Editing a minibinder against an Actinomycetes lysozyme

The target is a lysozyme from Actinomycetes, possibly a single domain of it.

Target sequence: MIDPEGEHGVTLSHRETVTDWAAVRGADIRFASVTVTENTNWRDAAAERNLAGAQHVGIHTGARHYARPGAVHDQAEHFVRTASALGAFAPGSLAPALEVEAPSVDDRFIKAWIKHVRQAARVERVLVYAGLDCWTNRLRPDKWADSEVVLWLVRHNEIPGRPGWFHSRLGLHQHGFGAGLPGVDGPIAQDAVVYPFKLTDVLL

Starting binder sequence: MEYEKEVELLKKEEDGDELTIIFKLEDGEIVELRFRKNGSSVLLVDVEAENPDIDIFDVWVVMNMIMHKFLDKLR

The predicted pose of the binder on its target:
């Protein structure tokens, strides 16, 4: 049996401070999901620096949008324009991600967001990022997930690759948030690819 | 991956939102998993095995192999 501690990544925004991306890569971090936009008009001030820094050292980078209730078309358009301008949809990037945490963001929002992003960015693969309570109590991914949608579980149980929640499309697990990663000042979220998915299954 | 052909599904039982799966590992160990269902997803709530030292990672890998065969049926 091969241990599912395979491919590891980080999730970050302007709130995290990466001081040395080469050290992050040297700690065997292979992908990075970077906050780019929230709602209809907010942009993460560190998005360009984080995407470029990780990409420079060979980390697969991708853009993430934080969803707010309502205006799904405007939110998706804002995300695609901003992320496209930063080169985030290039082949080999981590697939674009929708972060679902805010109350009242529901299956209808997610379905519409995925449809718009696929059309506007001309991509198929999309990641949907949510906590355990959200997956178990609020969302029904069967209403919108297809073979090119990958589910991303946020469950900080500190056991990489052992999510304890199962769906056929579950491919990513955020297992912790903490300090100590080389090249990062302070805490950062850490993620793992979930067996039987491979890193290539979450890239463009 | 080298996880294939190491398990035998013995029983799958659904009772409301509870799902029980019992399987046999290659060494003969019998493992029972209990889940709470929500549509096509399942939350693992209990693991029972004859060997109290069974590695939860082995159970998770085996569960993924079995669920890969049966997840389309859970959709």
């Amino acid at each position: 049996m091969i241990d599912p501690e395979g491919e590891h990544g980080v999730t970050l925004s302007h709130r995290e401070t990466v001081t040395d991306w080469a050290a992050v890569r040297g700690a065997d971090i292979r992908f990075a999901s970077v906050t780019v936009t929230e709602n209809t008009n907010w942009r993460d001030a560190a998005a360009e620096r984080n995407l470029a820094g990780a990409q420079h050292v060979g980390i697969h980078t991708g853009a993430r949008h934080y969803a707010r209730p309502g205006a799904v078309h405007d939110q998706a358009e804002h995300f695609v324009r901003t992320a496209s301008a930063l080169g985030a949809f290039a082949p080999g990037s981590l697939a674009p991600a929708l972060e679902v945490e805010a109350p009242s963001v529901d299956d209808r929002f997610i379905k519409a967001w995925i449809k718009h992003v696929r059309q506007a960015a001309r991509v198929e693969r999309v990641l949907v990022y949510a906590g355990l309570d959200c997956w178990t109590n609020r969302l029904r991914p069967d209403k919108w997930a297809d073979s090119e949608v990958v589910l991303w579980l946020v469950r900080h149980n500190e056991i990489p690759g052992r999510p304890g929640w199962f769906h056929s499309r579950l491919g990513l697990h955020q297992h912790g948030f903490g300090a100590g990663l080389p090249g990062v000042d302070g805490p950062i979220a850490q993620d793992a690819v979930v067996y039987p998915f491979k890193l290539t299954d979450v890239l463009l | 991956m080298e996880y294939e052909k190491e398990v035998e599904l013995l029983k799958k039982e659904e009772d409301g939102d509870e799902l029980t799966i019992i399987f046999k590992l290659e060494d003969g160990e019998i493992v029972e998993l209990r889940f709470r269902k929500n549509g096509s997803s399942v939350l693992l709530v209990d693991v029972e095995a004859e060997n109290p030292d069974i590695d939860i990672f082995d159970v998770w890998v085996v569960m993924n192999m079995i669920m890969h065969k049966f997840l389309d049926k859970l959709r």

All structures here are computed rather than measured, so read every effect on binding as a prediction.

Q: The first template, meaning the best design so far, is the starting binder. How does it respond to Y3K, F35A, I56L and F57D?

A: The variant ties with it in silico, so the template stays. Binder Y3, in the opening loop, loses its contacts with target M1, I2 and Y195, and F35A, in strand 3, gives up target F166. In helix 1, L56 makes no lasting contact, and D57 only grazes target R162, where phenylalanine also covered D3 and P4. These three aromatic rings appear dispensable.

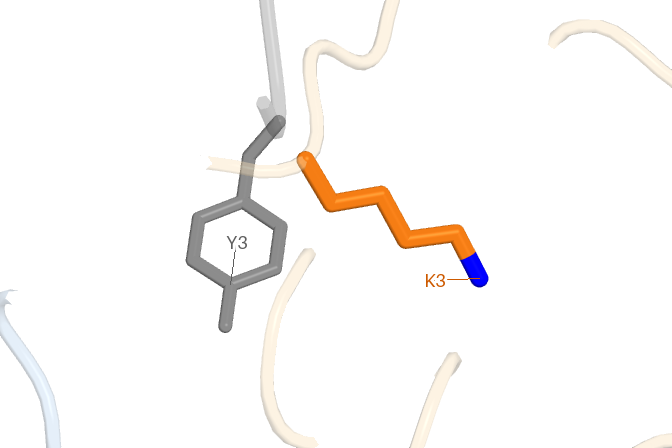
Y3K, with the old binder laid onto the new pose and no target residue close enough to draw; close-ups show old side chains in gray, new ones in orange and target residues in blue. The close-ups each come from a single predicted structure, whose polar contacts are dashed; a bond that most other predictions lack is treated as absent in the text.

Q: What happens when F57D is paired with R75H at the binder's C-terminus?

A: Performance is level in silico, and neither edit is kept. This time D57 forms a salt bridge with target R162, perhaps making up for the lost aromatic packing. H75 preserves the hydrogen bond that arginine made to target S168.

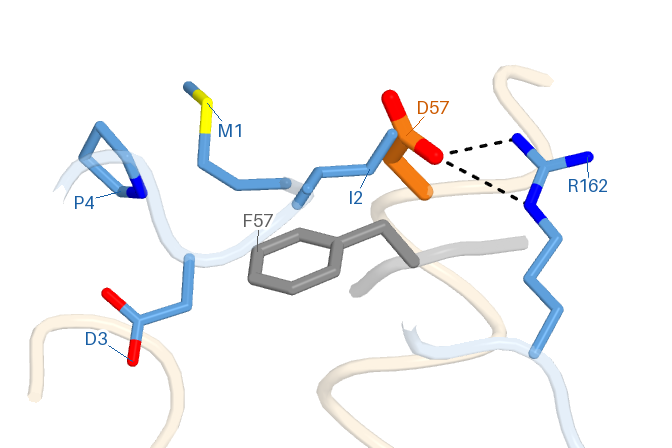
F57D with target M1, I2, D3, P4 and R162.

Q: How about E6R and R75A, near opposite ends of the binder?

A: Again there is no real change in silico, and the template stands. Binder E6 rested against target M1, while arginine finds no stable partner. Alanine cannot make R75's hydrogen bond to target S168. Neither contact seems essential in this design.

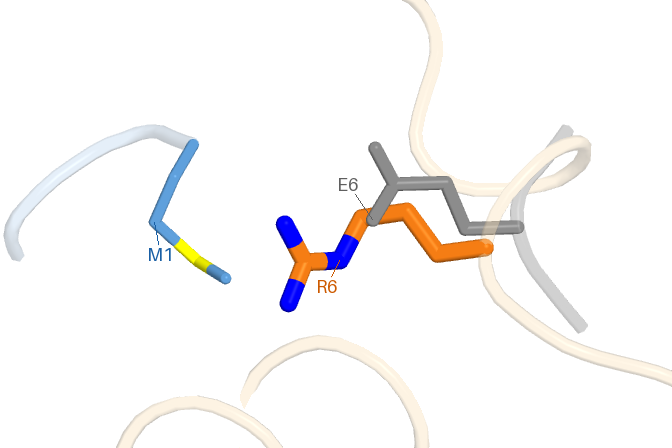
E6R beside target M1.

Q: What do L44M in strand 4 and F57W in helix 1 do?

A: They match the template in silico and are left behind. M44 keeps the backbone hydrogen bond to target G164 and adds packing there. W57 lies against target P4, G161 and R162, giving up D3. Binder D55 also gains a salt bridge to R162, yet the added contacts bring no predicted advantage.

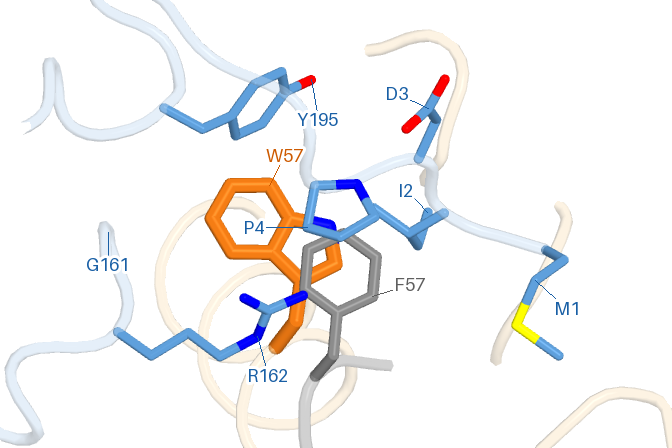
F57W with target M1, I2, D3, P4, G161, R162 and Y195.

Q: What comes of N38E in strand 3 with L71T in helix 1?

A: The pair underperforms in silico and is dropped. Binder N38 hydrogen-bonded to target R140 and the backbone of T136, while L71 had no regular partner. The variant cannot be placed reliably on the target. Glutamate lacks asparagine's hydrogen-bond donor, and threonine suits helices less well than leucine, so either could be responsible.

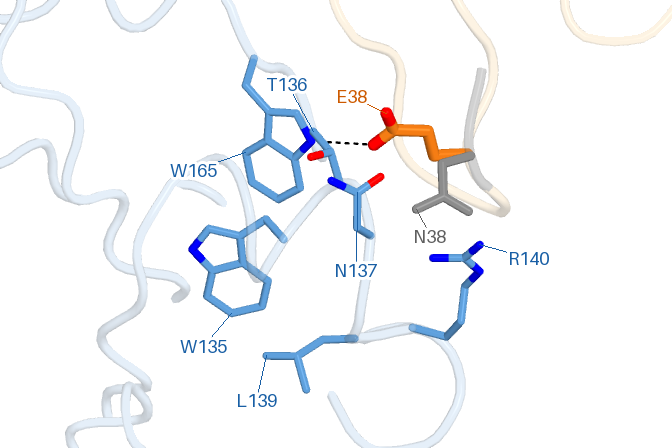
N38E with target W135, T136, N137, L139, R140 and W165.

Q: How do M1S at the binder's N-terminus and V42A in strand 4 fare?

A: This variant outperforms the template in silico and replaces it. S1 gives up methionine's packing on target Y195. A42 loses side-chain contact with target F166 but keeps the backbone hydrogen bond to it. Meanwhile binder V61 settles against Y195 and D58 against target M1. Smaller side chains may let the helix sit better, though neither edit is tested alone.

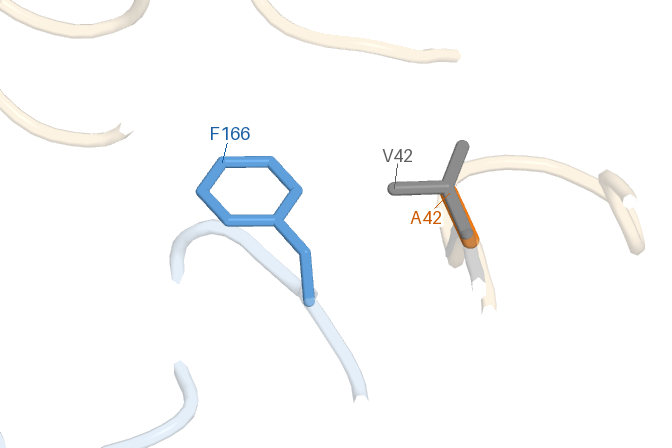
V42A beside target F166.

Q: What if the opening loop takes Y3K and K5L, and helix 1 takes F57D and W60E?

A: The result underperforms in silico, so the edits are discarded. No dependable pose emerges. In the template, binder Y3, K5 and F57 touch the target's N-terminal stretch, and W60 lies across target P163, G164, F166 and V194. Since Y3K and F57D were tolerated earlier, W60E is a likely suspect: it swaps a broad ring for a charge on a largely nonpolar patch. K5L could also contribute.

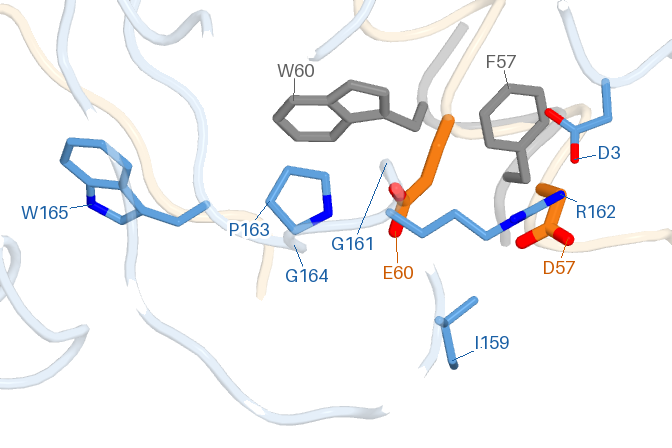
W60E and F57D, with the variant laid onto the earlier design's pose, near target D3, I159, G161, R162, P163, G164 and W165.

Q: How does the template take K5Q, S41P, L44M and F57V?

A: The combination underperforms badly in silico and is not kept. Its placement is uncertain, so only the old contacts are known: binder K5 on target M1, S41 on W165 and H167, L44 on G164, and F57 on D3, P4 and R162. L44M was tolerated before. Proline has no backbone NH and may distort strand 4 just where it pairs with the target, but S41P is not isolated.

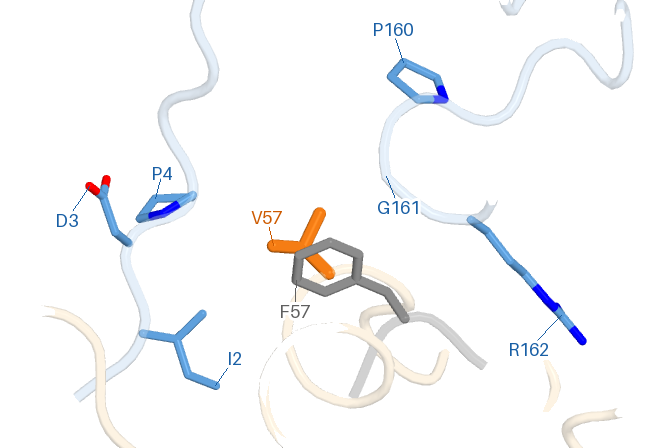
F57V with target I2, D3, P4, P160, G161 and R162.

Q: What follows from L44Y in strand 4 and V61R in helix 1?

A: The variant underperforms by a wide margin in silico, leaving the template in place. Binder L44 packed against target G164 and bonded to its backbone, and V61 touched target Y195. Both replacements are bulkier, and no trustworthy pose remains to show whether either crowds the interface.

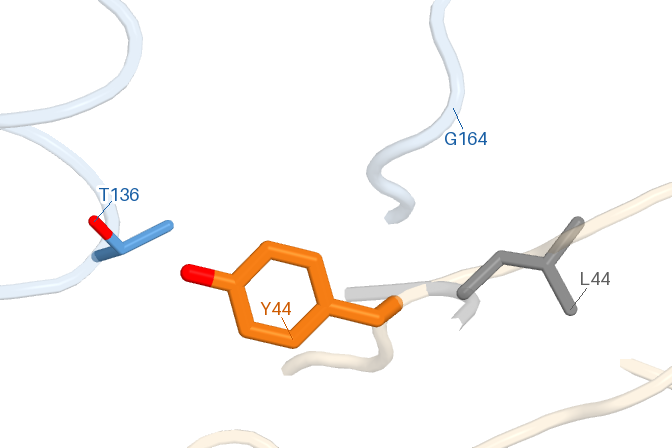
L44Y with target T136 and G164.

Q: And V61R in the company of F35A, L43E and F57T?

A: This set outperforms in silico and becomes the template. Binder L43, in strand 4, packed on target L132, T136 and W165, whereas E43 forms a salt bridge with R155. R61 stays on target Y195 and reaches E5 with its positive charge. T57 just brushes target R162, and position 35 has no lasting contact before or after.

The pose also shifts, bringing binder L44 onto target F166 and giving N64 and H68 hydrogen bonds to the target's backbone, while S40 loses its backbone bond to D142. Matching charges may help, but the credit is shared. With arginine accepted at 61 here, L44Y looks the likelier problem in the previous trial.

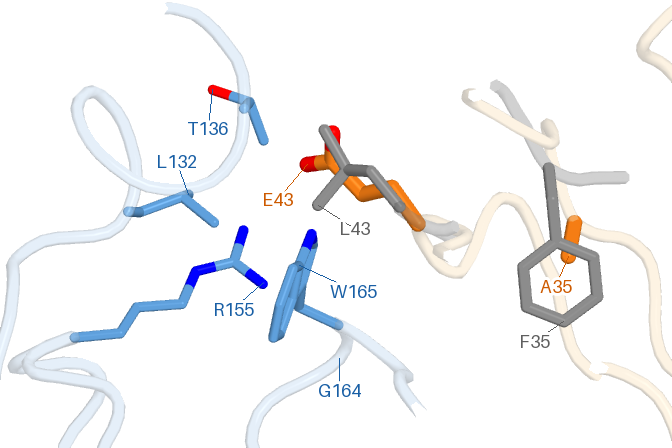
L43E and F35A with target L132, T136, R155, G164 and W165.

Q: What is the effect of I30L in strand 3 and M65V in helix 1?

A: Together they outperform the template in silico, and both are carried forward. Position 30 makes no sustained target contact with either residue, and V65 packs on target Y195 as methionine did. Binder W60 gains packing on target G164 and F166, while N64 loses its bond to the G161 backbone. A subtle repacking is possible, but the edited residues' contacts do not explain the gain.

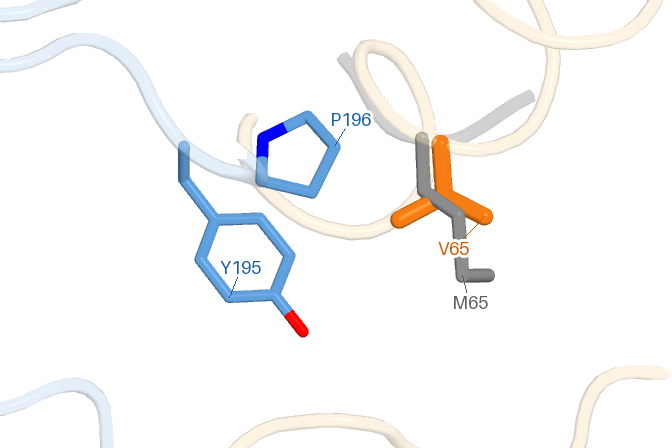
M65V with target Y195 and P196.

Q: How do K5L and L44Y behave on this template?

A: They underperform sharply in silico and are set aside. Binder L5 gains packing and a backbone hydrogen bond with target Y195, where lysine had no firm contact. Y44 still touches target G164 and F166 but loses the backbone hydrogen bond to G164. The ring may push the two backbones apart, which would fit the earlier L44Y result, though the edit is never tried alone.

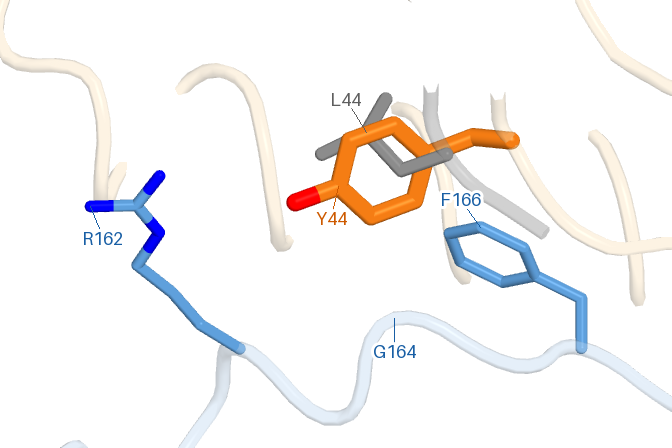
L44Y with target R162, G164 and F166.

Q: What about S1F and E4L in the opening loop, L44I in strand 4 and N64E in helix 1?

A: In silico the variant underperforms heavily, and the template is unchanged. No reliable pose is found. Binder S1 and E4 had little or no target contact, but L44 bonded to the backbone of target G164, and N64 to that of Y195. Isoleucine branches close to the main chain and may disturb the first bond, while glutamate could not replace asparagine as a donor in the second.

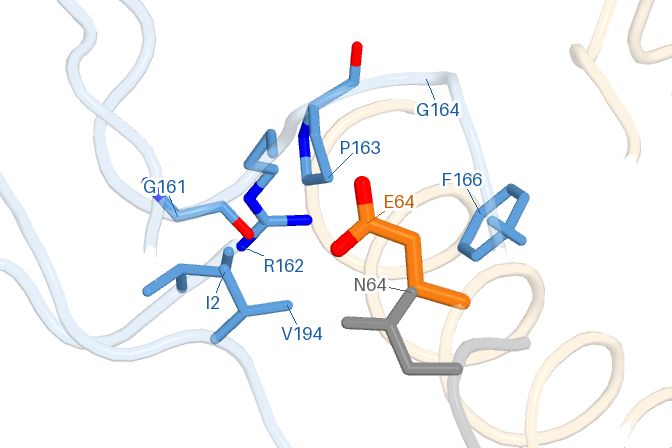
N64E with target I2, G161, R162, P163, G164, F166 and V194.

Q: Where do K5E in the opening loop and D58L, R61K and L71V in helix 1 lead?

A: This design also underperforms greatly in silico and is passed over. Positions 5 and 58 lack lasting target contacts before and after. In the template, binder R61 now pairs with target D3 and packs on Y195, and K61 does both too. V71 touches target H167 instead of F166, and binder R75 loses its packing on H167. Leaving F166 may matter, but these modest changes do not clearly account for so large a drop.

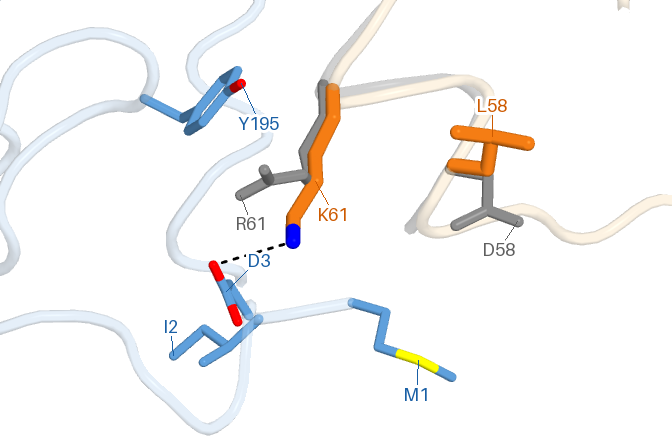
R61K and D58L with target M1, I2, D3 and Y195.

Q: What happens with E4P, E43K, V62L and R75S, spread along the binder?

A: The variant underperforms severely in silico, and none of the edits is kept. Its pose is unresolved. Binder E4 and V62 had no regular target contact, and E43 by now only skims target L132, G164 and W165, though lysine there might be repelled by R155. R75, replaceable in the starting design, has since gained a salt bridge to target D142 and a hydrogen bond to the A145 backbone, despite the like charge of nearby R169. Serine is probably too short to keep these.

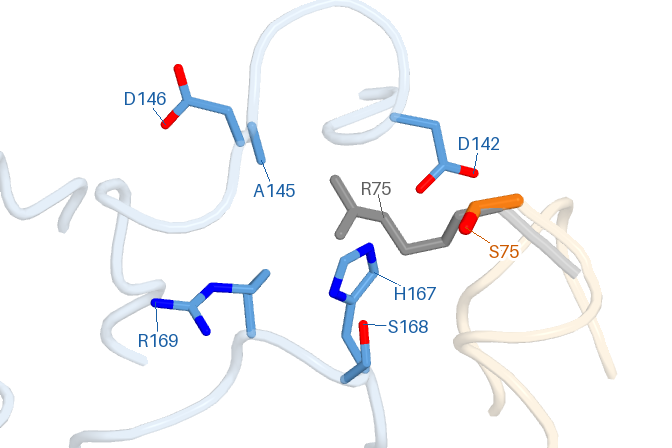
R75S with target D142, A145, D146, H167, S168 and R169.

Q: How do I56Y, R61W and N64M in helix 1 fare alongside R75N?

A: They underperform markedly in silico, so the template holds. The variant has no credible pose. Binder I56 only grazed target R162, but the other edits remove the charges that paired with target D3 and D142, and the amide that bonded to the Y195 backbone. Losing these polar links together is a plausible cause, though their shares cannot be separated.

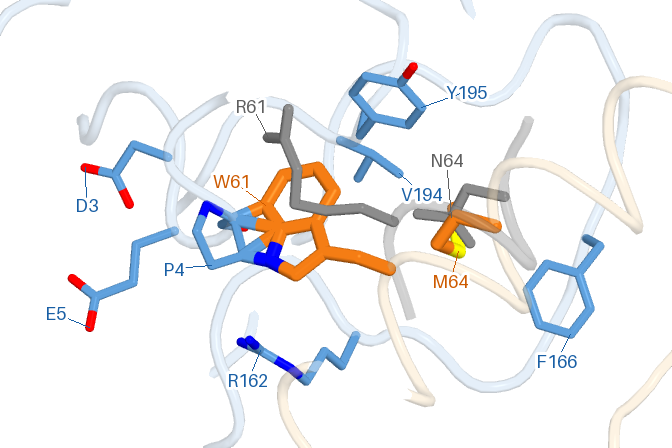
R61W and N64M with target D3, P4, E5, R162, F166, V194 and Y195.

The best design overall carries M1S, I30L, F35A, V42A, L43E, F57T, V61R and M65V. It far outperforms the starting binder in silico, and its interface is predicted with confidence.

Final binder sequence: SEYEKEVELLKKEEDGDELTIIFKLEDGELVELRARKNGSSAELVDVEAENPDIDITDVWRVMNVIMHKFLDKLR

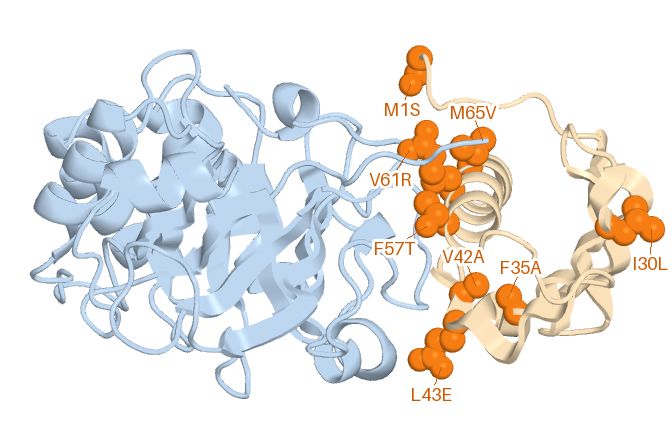
The final complex, with the target in pale blue, the binder in pale orange and side chains that differ from the start as orange spheres.

For this target, the predictions favor a binder strand that pairs with the backbone of target G164 and F166, using leucine at binder position 44 and needing only alanine at 42. Binder W60, M67 and L71 supply nonpolar cover for target F166, while Y3, R61 and a compact V65 gather around target Y195. Position 57 needs no ring, and threonine there hydrogen-bonds to target R162.

Around that core, the models favor polar partners: binder N38, N64 and H68 for the backbone of target T136, Y195 and S168, and arginines at 61 and 75 for target D3 and D142. They argue against proline at binder position 41, tyrosine or isoleucine at 44, glutamate at 38, 60 or 64, and short side chains at 71 or, in the final pose, 75. Every trial combines edits, so each of these preferences is an inference.